Engineer: The target is an AP2 domain-containing protein from Stenotrophomonas, with this sequence: MRRKLGEWEVWSSVENDGGPTYRTAIWVKHEGRGIIRAHYLQGFRHNQAEEATRFIEQQLNDVTGVSVDGTLRIR

The starting nanobody, numbered sequentially along its chain, is: EVQLVESGGGLVRAGGSLRLSCAASLRGYDPRKILMGWFRQDPGKEREFVAAIRLYSGSTSYPDSVKGRFTISKDNARNAVYLQMNNLKPEDTAVYYCAVLIFPNPPSPAKVYWGQGTQVTVSS

Analyst: All structures and effects on binding described here come from computational prediction, not from experiments.

Engineer: What happens with Ser59 to Met, in the binder's CDR2?

Analyst: Ser59 only grazes the target's Gln58 and Asp62. The substitution is predicted to be tolerated, with no gain, so the starting design remains the parent on which the next step builds. Methionine lies against the target's Gln58, Gln59 and Asp62, and binder Ser61 gains a hydrogen bond to Gln58. However, binder Arg54 loses one to the backbone of target Arg75, which may cancel the benefit.

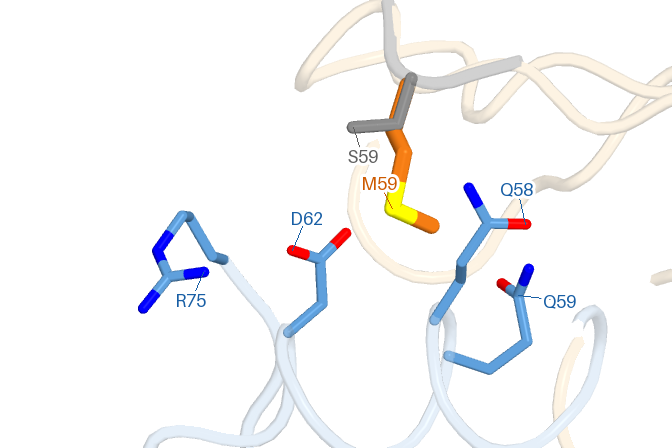
Ser59 to Met near target Gln58, Gln59, Asp62 and Arg75, with the old side chain gray, the new one orange and target residues blue. Throughout, dashed lines are the polar contacts of just the one model drawn; only those that persist from model to model count as bonds in the text.

Engineer: What about Arg32 to Trp and Leu35 to Trp in CDR1, with Thr60 to Phe in CDR2?

Analyst: Arg32 brushes the target's Ile74 and Arg75, Leu35 rests on its Phe44 and Phe55, and the Thr60 backbone hydrogen-bonds to its Gln58. Computed binding goes down sharply, and the set is dropped. The variant has no reliable placement. Three bulky rings may crowd the interface, but none can be singled out.

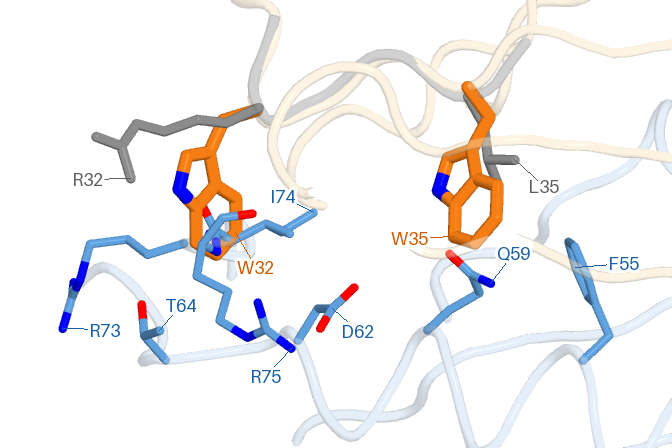
Leu35 to Trp and Arg32 to Trp, overlaid on the parent's pose near target Phe55, Gln59, Ile74 and Arg75.

Engineer: And Val100 to Ile, in CDR3?

Analyst: Val100 hardly reaches the target's Phe44. Predicted binding is about the same, so valine stays. Isoleucine is just as marginal there, which probably explains the indifference, although binder Pro104 loses contact with target His39.

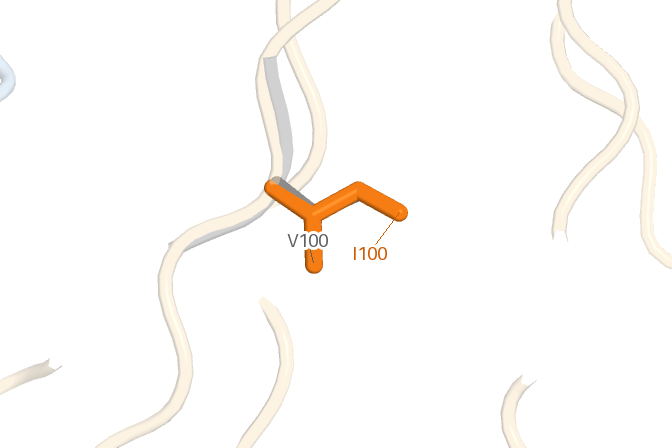
Val100 to Ile, with no target residue close enough to be drawn.

Engineer: How does Lys33 to Tyr fare in CDR1?

Analyst: Lys33 lightly touches the target's Thr71 and Leu72. The step is predicted to be neutral and is not kept. The ring meets target Ile74, perhaps offset by lost contacts between binder Phe49 and target Phe55, and between binder Pro106 and target Arg37.

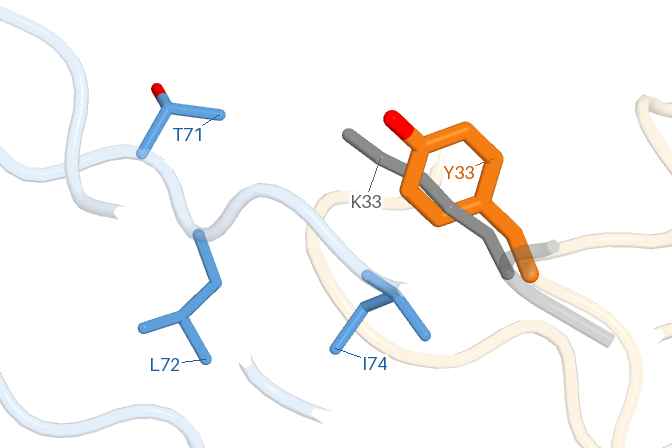
Lys33 to Tyr beside target Thr71, Leu72 and Ile74.

Engineer: Next is a substitution in each CDR: Gly37 to Arg, Ser61 to Thr and Pro104 to Glu.

Analyst: Gly37 sits just by the target's Phe44, Ser61 skims its Glu51, Phe55 and Gln58, and Pro104 leans on its His39. This is a large predicted loss, so the parent stands. No dependable complex emerges. A long, charged arginine beside Phe44 is a plausible culprit, but its effect is not isolated.

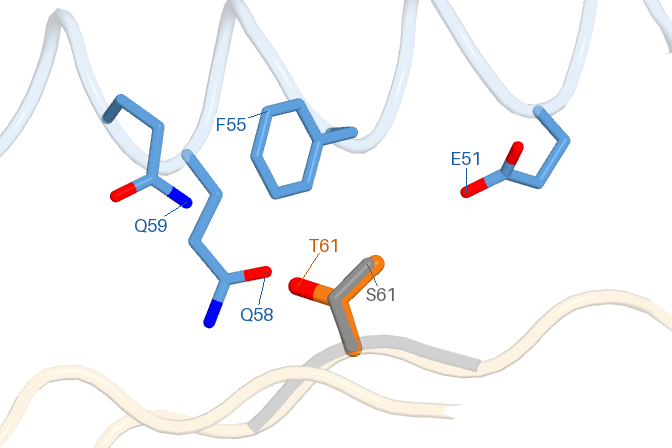
Ser61 to Thr, overlaid on the parent's pose near target Glu51, Phe55 and Gln58.

Engineer: What does Ser61 to Tyr do alone?

Analyst: Ser61 makes glancing contact with the target helix bearing Glu51, Phe55 and Gln58. Tyrosine is predicted to be very damaging and is discarded. The binding geometry becomes uncertain, possibly because the gap against the helix is too narrow for a ring.

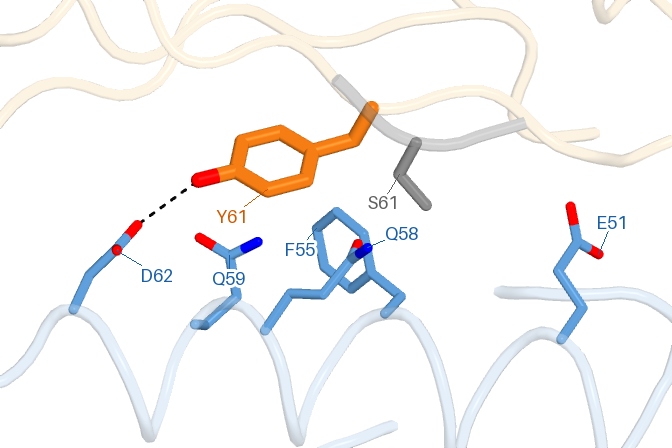
Ser61 to Tyr beside target Glu51, Phe55 and Gln58.

Engineer: Back in CDR1, what about Lys33 to Ser?

Analyst: The lysine has only faint contact with the target's Thr71 and Leu72. The variant is predicted to bind worse, so lysine stays. There is no trustworthy pose, and the old contacts don't explain the loss. Since tyrosine is tolerated, side-chain length may matter more than charge.

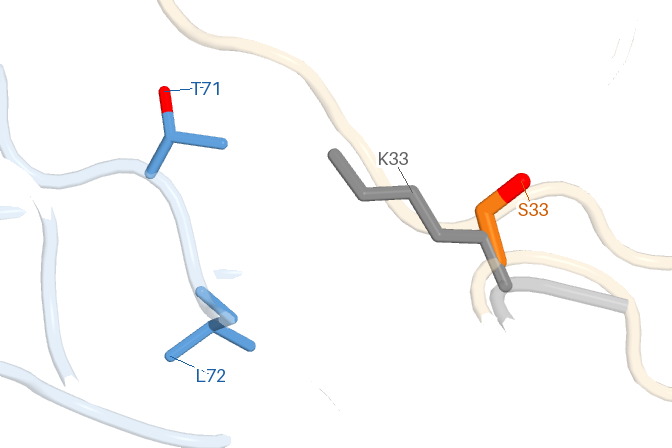
Lys33 to Ser near target Thr71 and Leu72.

Engineer: And Leu101 to Trp, in CDR3?

Analyst: Leu101 nestles against the target's Leu41 and Phe44. Computed binding goes down steeply, and leucine is retained. The variant cannot be placed with confidence. Tryptophan is hydrophobic too, but probably too big for this spot.

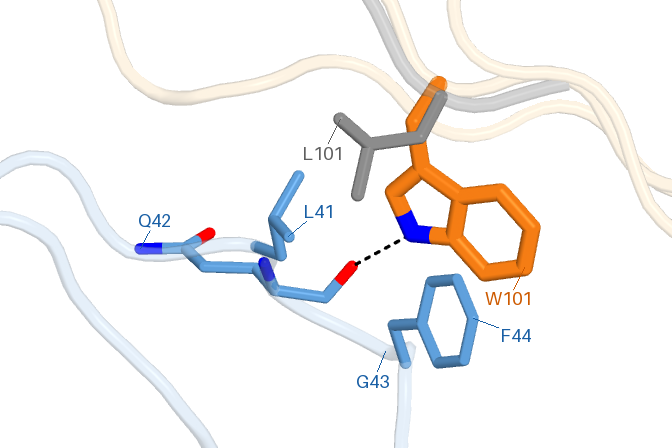
Leu101 to Trp beside target Leu41, Gln42, Gly43 and Phe44.

Engineer: Further along CDR3, what comes of Ala110 to Gly?

Analyst: Ala110 grazes the target strand at Tyr40, Leu41 and Gln42. This is a predicted gain, and the variant becomes the parent. Glycine has no persistent target contact at this stage, so contacts don't account for it. Losing the methyl group may let the loop settle more comfortably beside the strand.

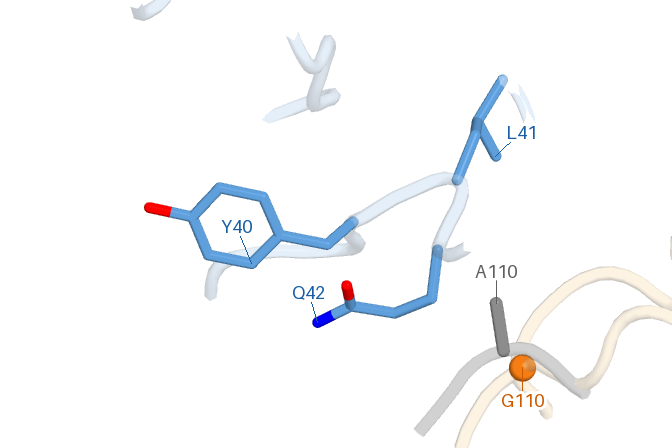
Ala110 to Gly near target Tyr40, Leu41 and Gln42.

Engineer: What about Arg54 to Ser and Tyr56 to Asp in CDR2, plus Pro104 to Ile in CDR3?

Analyst: Binder Arg54 forms a salt bridge with target Asp62 and a hydrogen bond to the backbone of target Arg75. Tyr56 lies against that same arginine, and Pro104 against target His39. The combination is predicted to bind far worse and is dropped. Its pose is unresolved. Removing the salt bridge while adding negative charge near Asp62 could be costly, though the proline change may contribute.

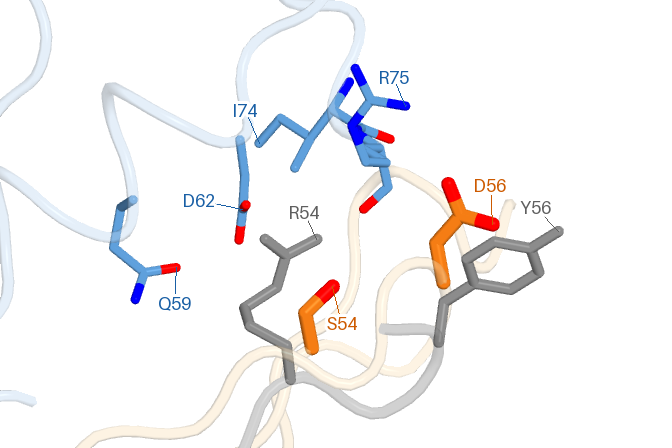
Arg54 to Ser and Tyr56 to Asp near target Gln59, Asp62, Ile74 and Arg75.

Engineer: How about Val112 to Thr, in CDR3?

Analyst: Val112 sits against the target's Gly43 and Phe44. Threonine is predicted to be advantageous and joins Gly110 in the parent. It keeps both contacts and adds a hydrogen bond to the backbone of target Gln42. A valine-like shape carrying a hydroxyl seems to suit the polar backbone here.

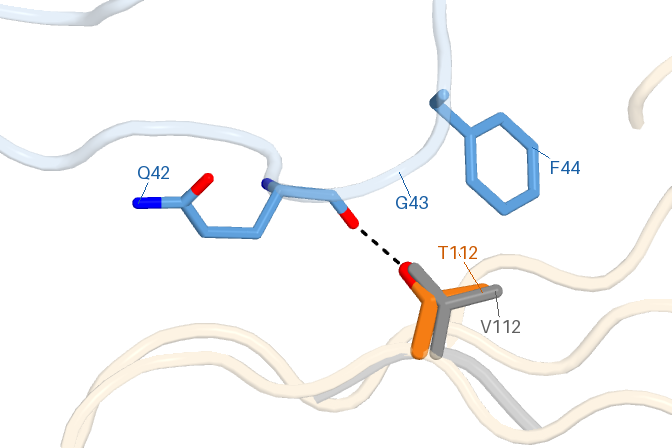
Val112 to Thr beside target Gln42, Gly43 and Phe44.

Engineer: And Ala52 to Thr, in CDR2?

Analyst: Ala52 just reaches the target's Phe44 and Phe55. The predicted loss is large, so alanine stays. No reliable arrangement is found, and a branched, polar side chain may fit poorly so close to those rings.

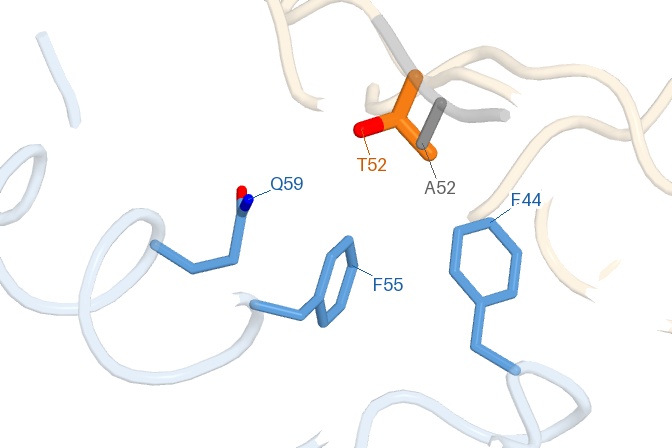
Ala52 to Thr near target Phe44, Phe55 and Gln59.

Engineer: What does Leu35 to Phe do in CDR1?

Analyst: Leu35 presses on the same target pair, Phe44 and Phe55. Phenylalanine is predicted to be severely damaging and is not kept. The pose is again uncertain, suggesting too little room for a rigid ring.

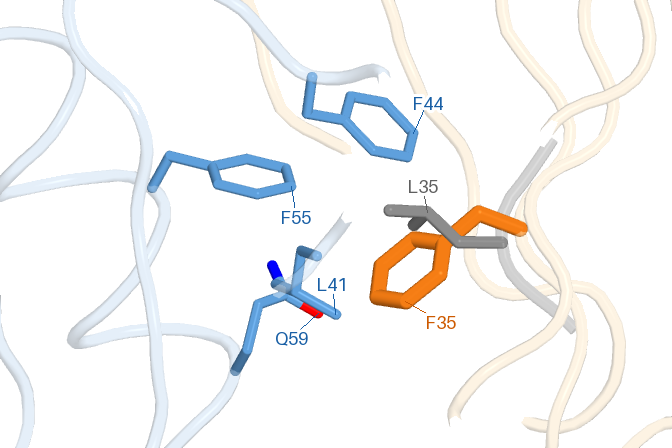
Leu35 to Phe among target Leu41, Phe44, Phe55 and Gln59.

Engineer: What about Leu35 to Ile, with Val100 to Ala and Pro106 to Glu in CDR3?

Analyst: Leu35 contacts the target's Phe44 and Phe55, Val100 brushes its Phe44, and Pro106 rests on its Thr71. Computed binding goes up, and all three enter the parent. Ile35 holds both rings and reaches target Gln59, while Ala100 and Glu106 make little or no contact. Binder Ala52, Phe103 and Pro107 gain contacts with target Phe55, Leu72 and Arg37 respectively, while binder Pro63 and Pro104 let go of target Glu51 and His39. The interface may be seating more snugly, but no single substitution can take the credit.

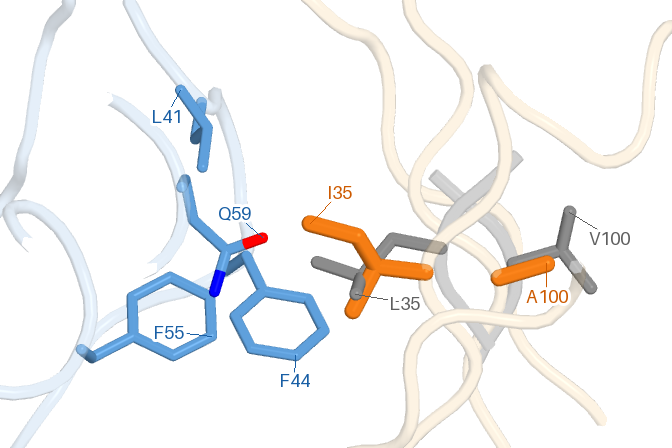
Leu35 to Ile and Val100 to Ala near target Leu41, Phe44, Phe55 and Gln59.

Engineer: And Ile35 to Val?

Analyst: Ile35 touches the target's Phe44, Phe55 and Gln59. Valine is predicted to be tolerated without benefit, so isoleucine stays. It loses Gln59 but keeps both rings, which appear to matter more. Binder Arg54 also trades its hydrogen bond to target Arg75 for packing against target Asp62.

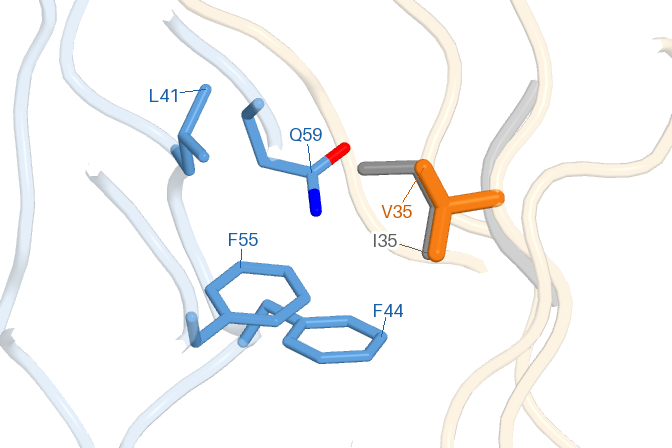
Ile35 to Val among target Leu41, Phe44, Phe55 and Gln59.

Engineer: What follows from Arg32 to Asn, Leu101 to Phe and Gly110 to Ala?

Analyst: In this parent, Arg32 lies on the target's Ile74 and Arg75, and Leu101 on its Leu41 and Phe44. Gly110 now makes backbone-to-backbone hydrogen bonds with its Tyr40 and Gln42. The variant is predicted to bind much worse and is set aside. Asn32 retains only Arg75, Phe101 adds Tyr40, and Ala110 loses the hydrogen bonds. The binder shifts, and its framework Phe49 loses contacts with target Phe44, Asn47 and Glu51. Extra bulk along the strand may be displacing it.

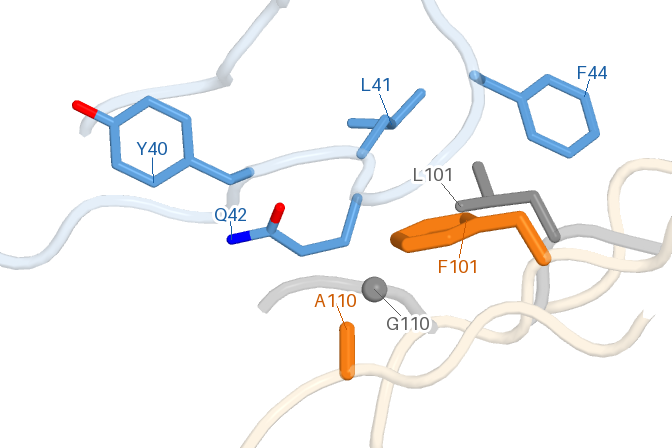
Leu101 to Phe and Gly110 to Ala beside target Tyr40, Leu41, Gln42 and Phe44.

Engineer: How about Thr60 to Asp in CDR2, with Phe103 to Tyr and Pro109 to Asp in CDR3?

Analyst: The Thr60 backbone bonds to the target's Gln58, Phe103 covers its Leu41, Leu72 and Ile74, and Pro109 lies against its Tyr40 and Gln42. A large predicted loss leaves the parent unchanged. Asp60 keeps the bond, and Tyr103 keeps its contacts and adds target Ile26, but Asp109 has no lasting contact. Other contacts come and go, with binder Phe49 leaving target Phe44. Lost proline packing or a buried tyrosine hydroxyl could be responsible.

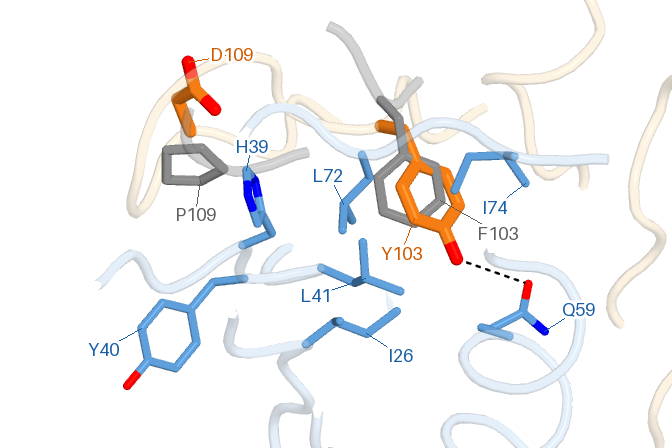
Phe103 to Tyr and Pro109 to Asp near target Ile26, Tyr40, Leu41, Leu72 and Ile74.

Engineer: And Asn105 to His, Ser108 to Leu and Gly110 to Met, all in CDR3?

Analyst: Asn105 skims the target's Thr71, the Ser108 backbone hydrogen-bonds to its His39, and Gly110 pairs with its Tyr40 and Gln42. Computed binding goes down heavily, and the set is rejected. Neither His105 nor Leu108 holds a contact. Met110 lies against target His39, Tyr40 and Leu41, but the backbone bonds from positions 108 and 110 vanish, as does the bond from binder Lys33 to target Leu72. New packing around target Gly43 and Phe44 apparently cannot replace them.

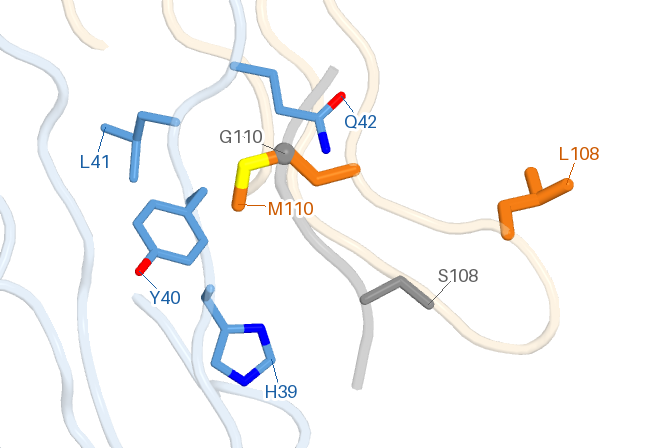
Gly110 to Met and Ser108 to Leu along target His39, Tyr40, Leu41 and Gln42.

Engineer: Which design is best overall?

Analyst: It carries Leu35 to Ile, Val100 to Ala, Pro106 to Glu, Ala110 to Gly and Val112 to Thr. It is predicted to bind far better than the start, with a confidently modelled interface. Its sequence is: EVQLVESGGGLVRAGGSLRLSCAASLRGYDPRKIIMGWFRQDPGKEREFVAAIRLYSGSTSYPDSVKGRFTISKDNARNAVYLQMNNLKPEDTAVYYCAALIFPNEPSPGKTYWGQGTQVTVSS

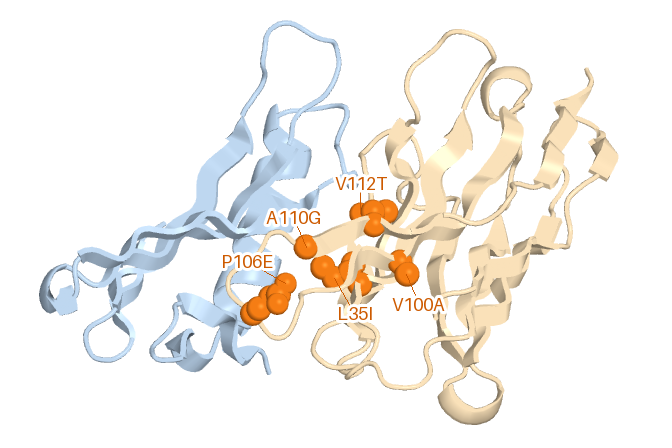
The whole final complex, with the target pale blue, the binder pale orange and side chains that differ from the start as orange spheres.

Engineer: What does this target want from a binder?

Analyst: The predictions favor closely fitted hydrophobic side chains over the target's Leu41, Phe44 and Phe55. On the binder, that means an aliphatic residue such as isoleucine or valine at 35, alanine at 52 and leucine at 101. Framework Phe39 and Phe49 support them, and Phe103 extends the patch to target Leu72 and Ile74.

They also favor a CDR3 whose backbone can hydrogen-bond along the target strand from His39 to Gln42, using Ser108, Gly110 and Thr112, with Pro109 packed alongside. Around this core, the best design keeps binder Arg54 paired with target Asp62, binder Asp64 paired with target Arg54, and a long side chain at binder position 33.

The main thing to avoid is extra bulk at tight sites. On the binder, Phe35, Thr52, Tyr61 and Trp101 each bring a large predicted loss alone. Giving up the strand contacts or the Asp62 salt bridge also looks unfavorable, though that evidence comes from combined substitutions.